An aspartate, exposing its negative charge just beyond a pair of prolines, marked the start of a helical stretch in our target, a phasin family protein from Bradyrhizobium.

The target sequence was: MKNQMVEVPRDVRELVAKTIDQTEKAFSFFFQQASLALPPSGDLALSFAEQNVATALEYARKLTAAHDMQEVVALQGDFLRKQIEHASKFMREFTPKP

The binder began as this antibody Fv: VH: QVQLQQSGPRLVRPSQTLSLTCAISGDSITKVGYTWSWIRQSPSRGLEWLGRTVSRYFRRNEYAVSVKSRITVNPDTSRNQFTLQLNSVTPEDTALYYCARIRHQKLGYYIDYWGQGTLVTVSS VL: QSALTQPASVSGSPGQSITISCTGTSSDIGGNVPITWYQQHPDKAPKVLLYYNFTRRSGVSSRFSGSKSGNTASLTISGLQAEDQADYHCSSLGDSRTFVFGGGTKLTVL

Predicted complex (target, then binder):
Amino acid sequence: MKNQMVEVPRDVRELVAKTIDQTEKAFSFFFQQASLALPPSGDLALSFAEQNVATALEYARKLTAAHDMQEVVALQGDFLRKQIEHASKFMREFTPKP
Amino acid sequence: QVQLQQSGPRLVRPSQTLSLTCAISGDSITKVGYTWSWIRQSPSRGLEWLGRTVSRYFRRNEYAVSVKSRITVNPDTSRNQFTLQLNSVTPEDTALYYCARIRHQKLGYYIDYWGQGTLVTVSS
Amino acid sequence: QSALTQPASVSGSPGQSITISCTGTSSDIGGNVPITWYQQHPDKAPKVLLYYNFTRRSGVSSRFSGSKSGNTASLTISGLQAEDQADYHCSSLGDSRTFVFGGGTKLTVL
Repeated sequence: MKNQMVEVPRDVRELVAKTIDQTEKAFSFFFQQASLALPPSGDLALSFAEQNVATALEYARKLTAAHDMQEVVALQGDFLRKQIEHASKFMREFTPKP
Repeated sequence: QVQLQQSGPRLVRPSQTLSLTCAISGDSITKVGYTWSWIRQSPSRGLEWLGRTVSRYFRRNEYAVSVKSRITVNPDTSRNQFTLQLNSVTPEDTALYYCARIRHQKLGYYIDYWGQGTLVTVSS
Repeated sequence: QSALTQPASVSGSPGQSITISCTGTSSDIGGNVPITWYQQHPDKAPKVLLYYNFTRRSGVSSRFSGSKSGNTASLTISGLQAEDQADYHCSSLGDSRTFVFGGGTKLTVL
């Protein structure tokens, strides 16, 4: 039962998790301030940016909990799929139909 | 097909909290380009927007000035629903309450789906 | 009380055209602030007719048209039919970031 895995020490995993939490708080503050500074016409772009940041933070959190390279590869694939879907949705909503 | 299903009590006593839930089916509360709103309607006030959740990820909400001190709209992404809490109600809060989805585009926005409506009466 | 002012009622006969106005402040309806029109039949939720002042939602008859000039928007219904009897509401989300509705107009088809 030998797996090829890269094991990250617990202390490092906890530090990275705390860093992600602080990064999320910083973005929460930034998006709140950006919302106050923009007219309502900016809400779509801001919503897209928020979703992309949230997806990236979720991906980072899942990576800190990954146990083997197969899981890492699956997480990367899922992240890329989500990014493509978000970009496709943004293009459809931002470009009005003729 | 997107459906918004409302639930909650239809009778609330003065000074208590009105709580309603809107369950979303056929689409995700996290879908980009949409915000989720509560609106009420009464003979004396017509349609009145109460508030909306703007960001499900970063807790950004917008509320009408008239209720800003008493209202909370909470998204629940895991249950694909959102809630209204309106504190310290009076009989003037008696109305037909709707949840709604606001489609937001650069060129405009509108409510494209409404819940079925819940007539809430505030009285002793 | 409504941020947008509409006539309380209008009436017309089948086949005629009617117009419903919606007026407000510059911050609520002026400039490039887009207006949305809703139709509401009794005991039903409103549904969108027009958004961005004059763009019809899919499935809405070409009998419904809209315009906007200054701080006034107008909904015009041509070829009036009995099924057009309903309440009509205008709305906007202006620079104040407040979503506002008009007081509503009851259309009676005679």

Every structure and binding outcome here was computed, and none was measured. Numbering ran sequentially along each chain. Binder residues carry a VH or VL label, and the parent sequence means the best design up to that point.

The starting antibody had no reliable pose, so its residues had no contacts to assign. The first design combined VH Y57->L with VL D95->M and R97->W. It was predicted to bind more weakly, and its placement stayed uncertain.

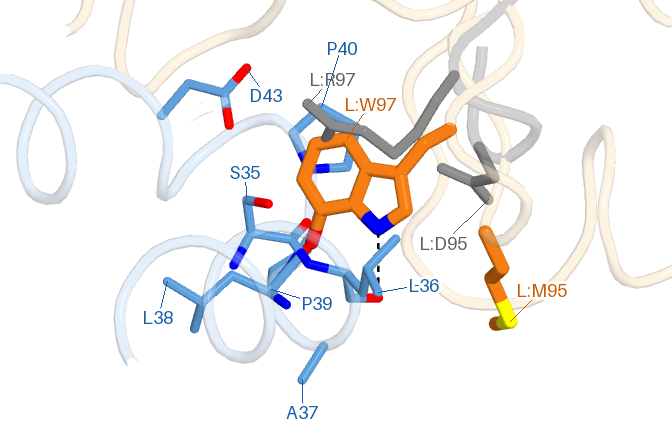
VL R97->W and D95->M near target P40 and D43, with old side chains gray, new ones orange and target residues blue. These views use one predicted model apiece and draw its polar contacts as dashes; a bond that most other predictions lack is treated as absent in the text.

The second design, again from the start, carried VH F58->Y, R60->I and H104->R. The predicted effect was negative. Taking an arginine from CDR-H2 and adding one to CDR-H3 produced no settled pose.

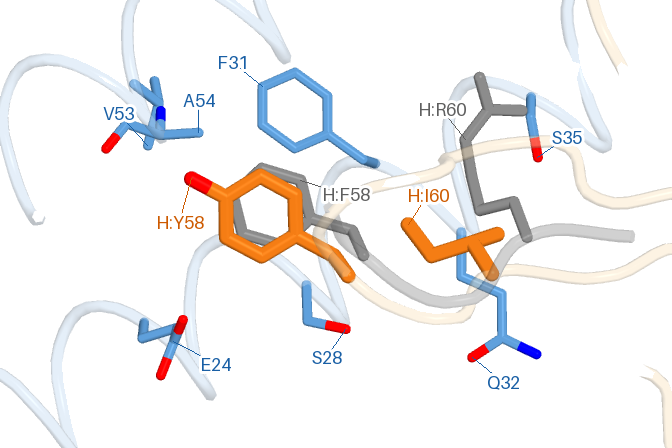
VH F58->Y and R60->I near target F31, Q32 and S35.

Next, VH V32->Y put an aromatic ring in CDR-H1, alongside VL L93->T and G94->A. These were predicted to impair binding, with no dependable contacts to explain why.

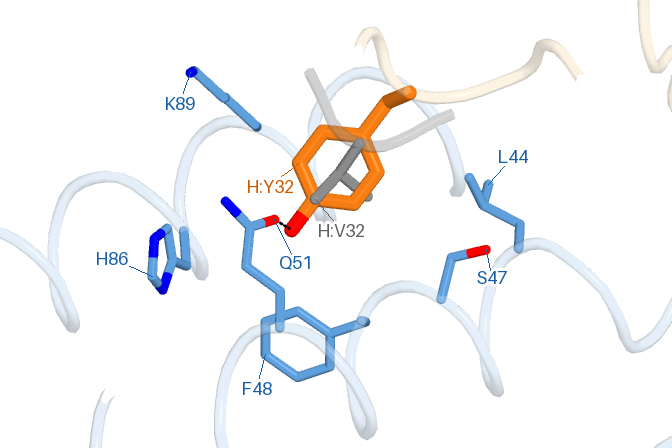
VH V32->Y near target S47, F48 and Q51.

VH Y34->R, R56->G and F58->H shifted a positive charge from CDR-H2 to CDR-H1 and made one ring more polar. Predicted binding diminished, and the pose remained unresolved.

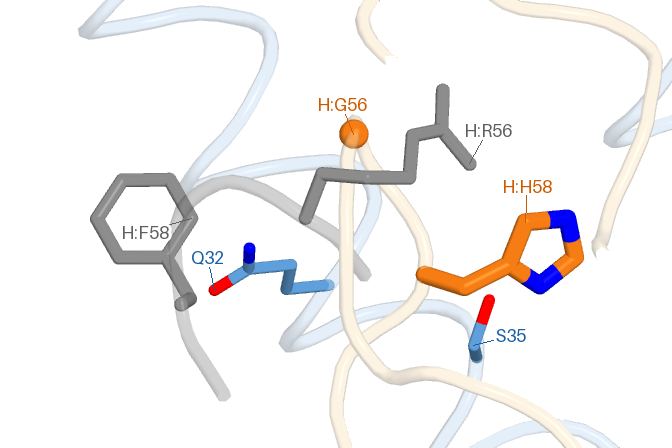
VH F58->H and R56->G, overlaid near target Q32 and S35.

The fifth design placed hydrophobic side chains in three loops through VH F58->I, VH H104->I and VL R97->F. It was predicted to bind more weakly and found no definite site.

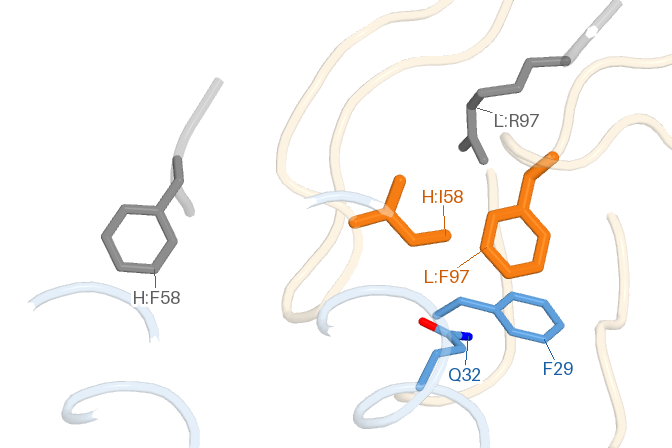
VH F58->I and VL R97->F, overlaid near target F29 and Q32.

VH S55->V and H104->L then accompanied a charge reversal, VH K106->E. Their predicted effect was negative, for reasons the uncertain structure could not reveal.

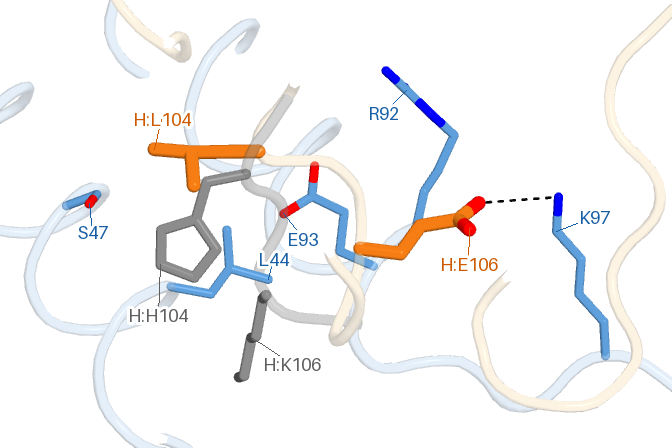
VH K106->E and H104->L, overlaid near target L44 and E93.

With VH V32->E, Y57->L and F58->T, the antibody traded neighboring aromatic rings for smaller groups and acquired an acid. This was predicted to diminish binding, again without a trustworthy pose.

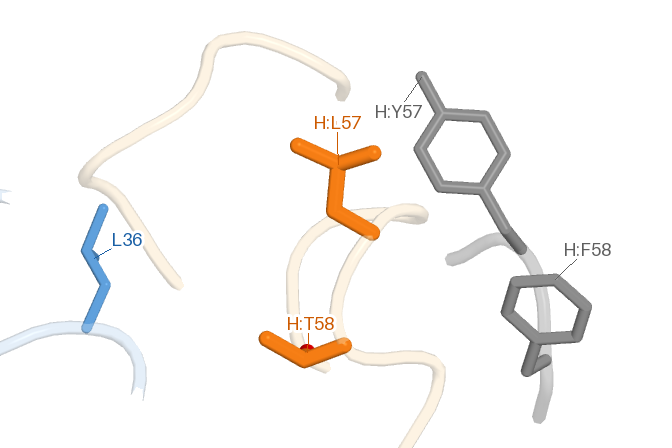
VH F58->T and Y57->L, overlaid near target L36.

The eighth design joined the conservative VH S55->T and F58->Y to VL R97->L. Weaker binding was predicted, and the interface was still undefined.

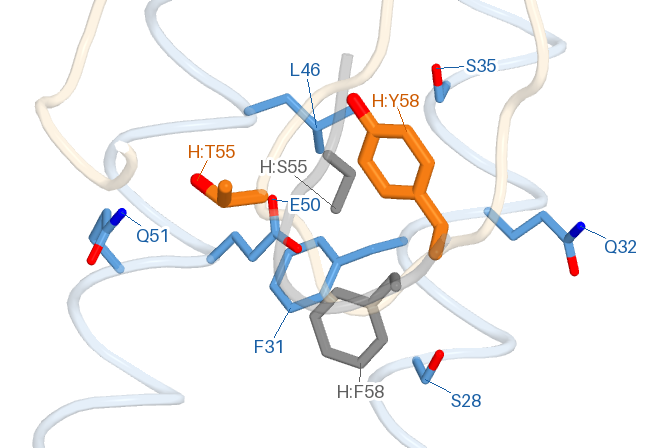
VH F58->Y and S55->T, overlaid near target F31 and E50.

Then came VH Y57->V, F58->K and H104->N, each removing a ring. The set was predicted to impair binding and gave no clear pose, so the starting antibody remained the parent sequence.

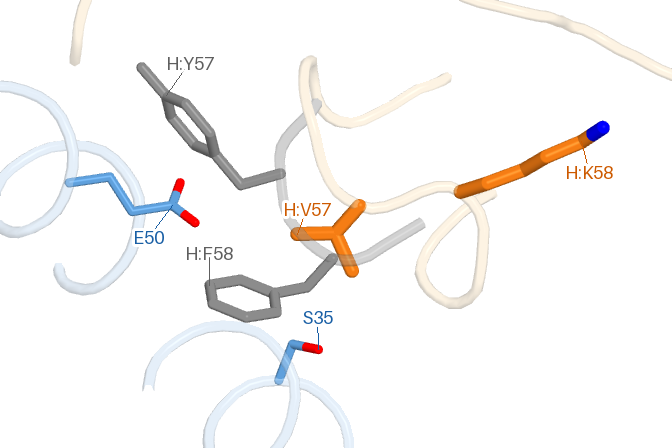
VH F58->K and Y57->V, overlaid near target S35 and E50.

The tenth design introduced VH G33->F, VH Q105->K and VL D95->K. It was predicted to bind more tightly and became the parent sequence. A defined pose emerged, with VH F33 lying against target L44, K89, F90 and E93, and VH K105 forming a salt bridge to E93. VL K95 made no consistent contact. A ring covering nonpolar surface beside a complementary charge pair plausibly helped, although no substitution was tested alone.

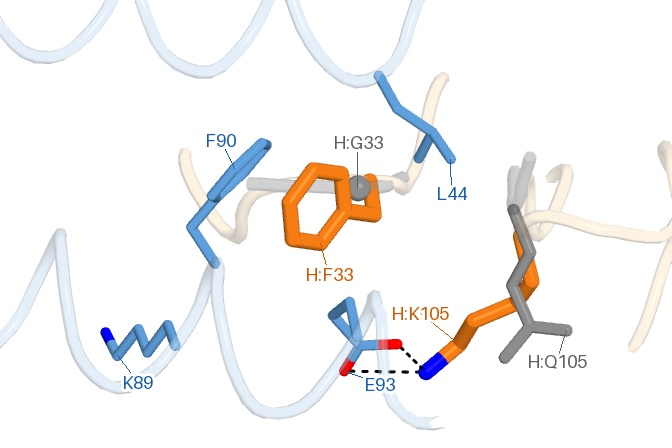
VH G33->F and Q105->K near target L44, K89, F90 and E93.

On this parent sequence, VH S55->R replaced a hydrogen-bond partner of target E50, and VL L93->W replaced a contact with P40. VH R60->M changed an arginine that had touched target F31 and Q32, hydrogen-bonded to S35 and paired with E50. The predicted effect was negative, and the pose became uncertain. Lost polar bonds or crowding by larger side chains could have been responsible.

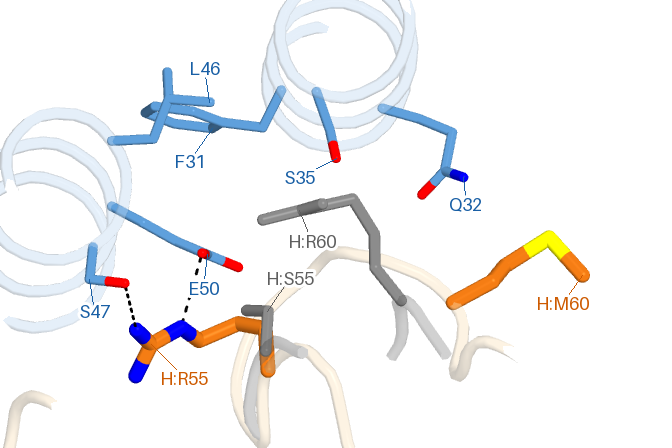
VH R60->M and S55->R near target F31, S35 and E50.

The twelfth design made VH Y57->L, VH R60->F and VL R97->Y. The tyrosine had rested on target A54, the VH arginine had bonded to S35 and E50, and the VL arginine had lain against P40 while pairing with D43. Binding was predicted to be much weaker. No reliable pose survived, perhaps because neutral rings could not replace salt bridges to the target's acids.

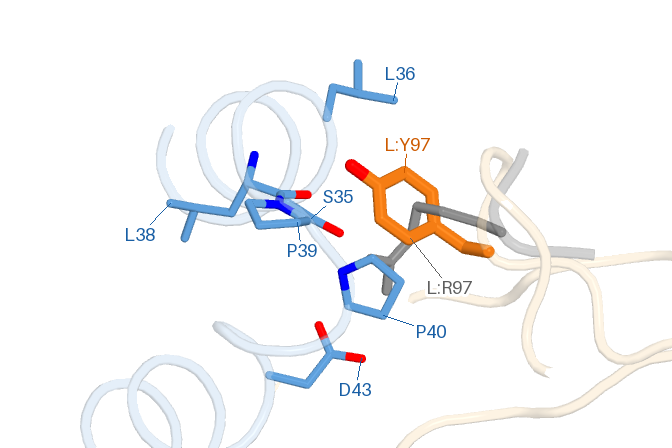
VL R97->Y, overlaid on the earlier pose near target P40 and D43.

VH S55->H, VH H104->L and VL R97->Q altered, respectively, the hydrogen bond to target E50, a contact with D43, and the arginine spanning P40 and D43. They were predicted to impair binding severely, and the antibody's placement was again unclear. Glutamine can hydrogen-bond but has no charge, so losing the D43 salt bridge was one likely cause.

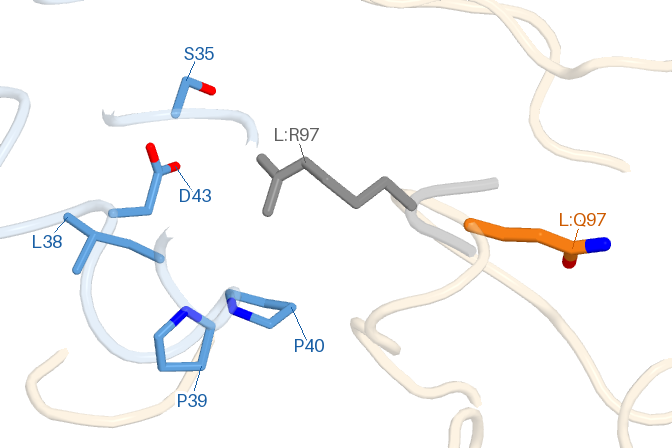
VL R97->Q near target L38, P39, P40 and D43.

The fourteenth design combined VH T35->R, H104->L and L107->R. Of the old residues, only the histidine had consistently touched the target, at D43. The substitutions were predicted to boost binding greatly, and all were carried into a new parent sequence.

VH R35 now hydrogen-bonded to target S47, VH L104 lay against D43 and L44, and VH R107 grazed S41. The pose shifted, bringing VH V32 onto target S47 and the VH R56 backbone into a hydrogen bond with E50, while VH R52 lost its salt bridge to D43 and VH S55 its bond to E50. Leucine against leucine and a new polar bond may have seated the loops better. Yet VH H104->L had also appeared in two rejected designs, so the credit belonged to the combination.

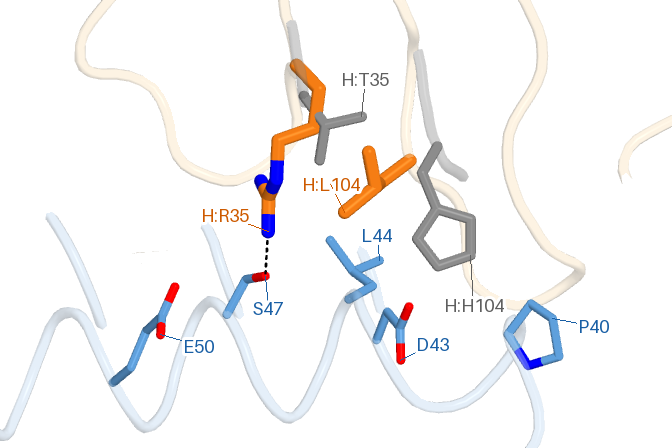
VH H104->L and T35->R near target D43, L44 and S47.

From there came VH R60->Q, VH R103->Y and VL K95->R. VH R60 had contacted target S35 and L36, bonding to the S35 backbone, while VH R103 had paired with E93 and VL K95 had brushed P40. This design was predicted to bind more weakly. In a shifted pose, VH Q60 made a backbone hydrogen bond to target Q32, VH Y103 scarcely reached E93, and VL R95 had no stable partner. A new salt bridge from VH R35 to target D43 apparently did not make up for the losses.

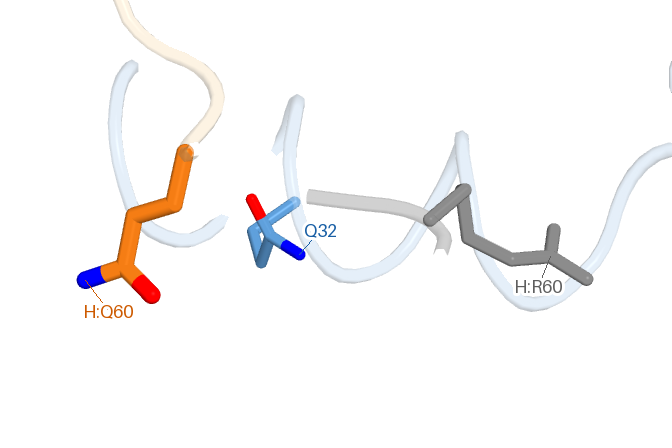
VH R60->Q, overlaid near target Q32.

The sixteenth design carried VH F58->P, R103->G and R107->N. The phenylalanine had nestled among target F31, Q32, S35, D43, L46 and E50, while the arginines had respectively paired with E93 and skimmed S41. The predicted effect was strongly negative. Neither VH P58 nor G103 held a contact, and VH N107 remained marginal. Losing both the ring's packing and the salt bridge probably mattered, and proline and glycine may also have changed the loop shapes.

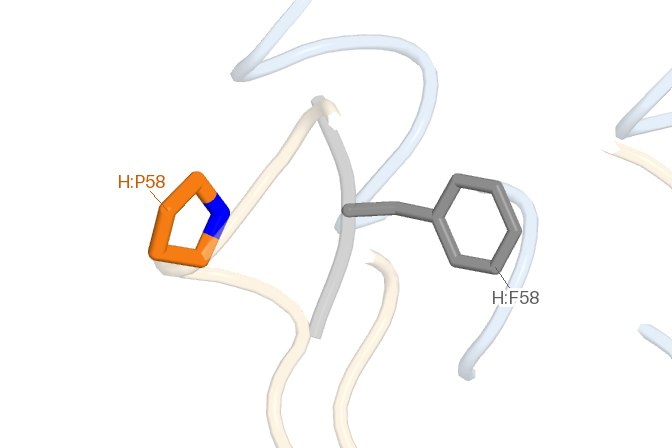
VH F58->P in overlay, with no target residue drawn.

VH Y57->R, R59->N and R107->K followed. The tyrosine had spread across target E24, S28, F31, E50, V53 and A54, hydrogen-bonding to E24 and, through its backbone, to E50. The VH R59 backbone had bonded to target Q32, and VH R107 had just reached S41. Predicted binding diminished sharply. VH R57 formed a salt bridge to target E24 and still touched A54, but sat near the like charge of target R61, while VH N59 and K107 had no lasting contacts. The charge pair seemed a poor exchange for broad aromatic packing.

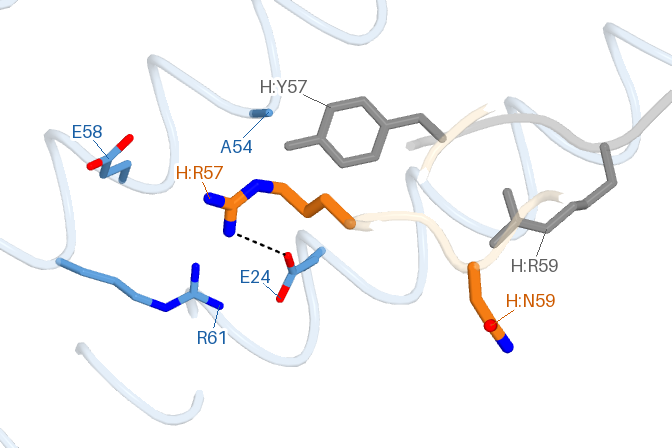
VH Y57->R and R59->N, overlaid near target E24, A54 and R61.

The eighteenth design made VH F58->N, VH R60->D and VL K95->S, changing the ring beside target F31 and L46, the arginine on S35 and L36, and a glancing contact with P40. It was predicted to bind far more weakly. VH N58 no longer engaged the target, VH D60 only brushed Q32, and VL S95 stayed at the edge of P40. A small amide probably could not fill the ring's place, and aspartate may have suited this acidic region poorly.

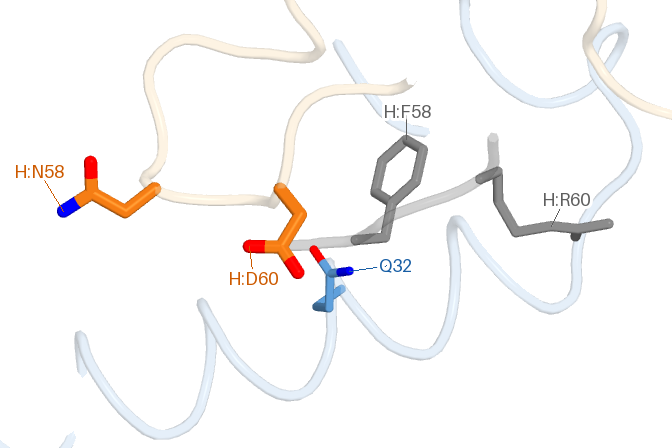
VH F58->N and R60->D, overlaid near target Q32.

The best overall was the fourteenth design, carrying VH G33->F, T35->R, H104->L, Q105->K and L107->R with VL D95->K. It was predicted to bind far more tightly than the start, with moderate confidence in its interface.

Its sequence was: VH: QVQLQQSGPRLVRPSQTLSLTCAISGDSITKVFYRWSWIRQSPSRGLEWLGRTVSRYFRRNEYAVSVKSRITVNPDTSRNQFTLQLNSVTPEDTALYYCARIRLKKRGYYIDYWGQGTLVTVSS VL: QSALTQPASVSGSPGQSITISCTGTSSDIGGNVPITWYQQHPDKAPKVLLYYNFTRRSGVSSRFSGSKSGNTASLTISGLQAEDQADYHCSSLGKSRTFVFGGGTKLTVL

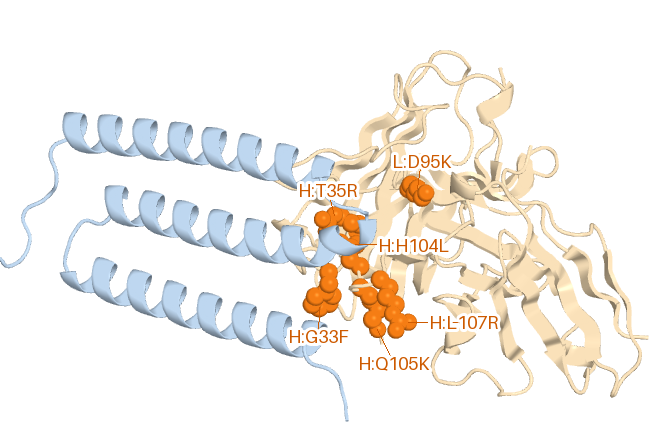
The final complex, with the target pale blue, the binder pale orange and side chains that differ from the start as orange spheres.

So what did this target want? The predictions favored aromatic rings at VH 57 and 58, covering the helical surface around target F31, L46 and A54, with a tyrosine hydroxyl for E24. Nonpolar VH V32 and L104 extended that packing to target F48 and L44. Around it, they favored positive charges and hydrogen-bond donors: VL R97 and VH Y109 for target D43, VH R103 for E93, VH R35 for S47, and VH R60 for the S35 backbone. VH F33 and K105 arrived with the first defined pose, though neither was among the main final contacts.

The predictions disfavored designs that exchanged the CDR-H2 rings for small or charged side chains, or gave up arginine at VH 60, VH 103 or VL 97. Because substitutions always came in groups, those preferences remained inferences, but they pointed toward broad aromatic packing bordered by arginines that met the target's acids.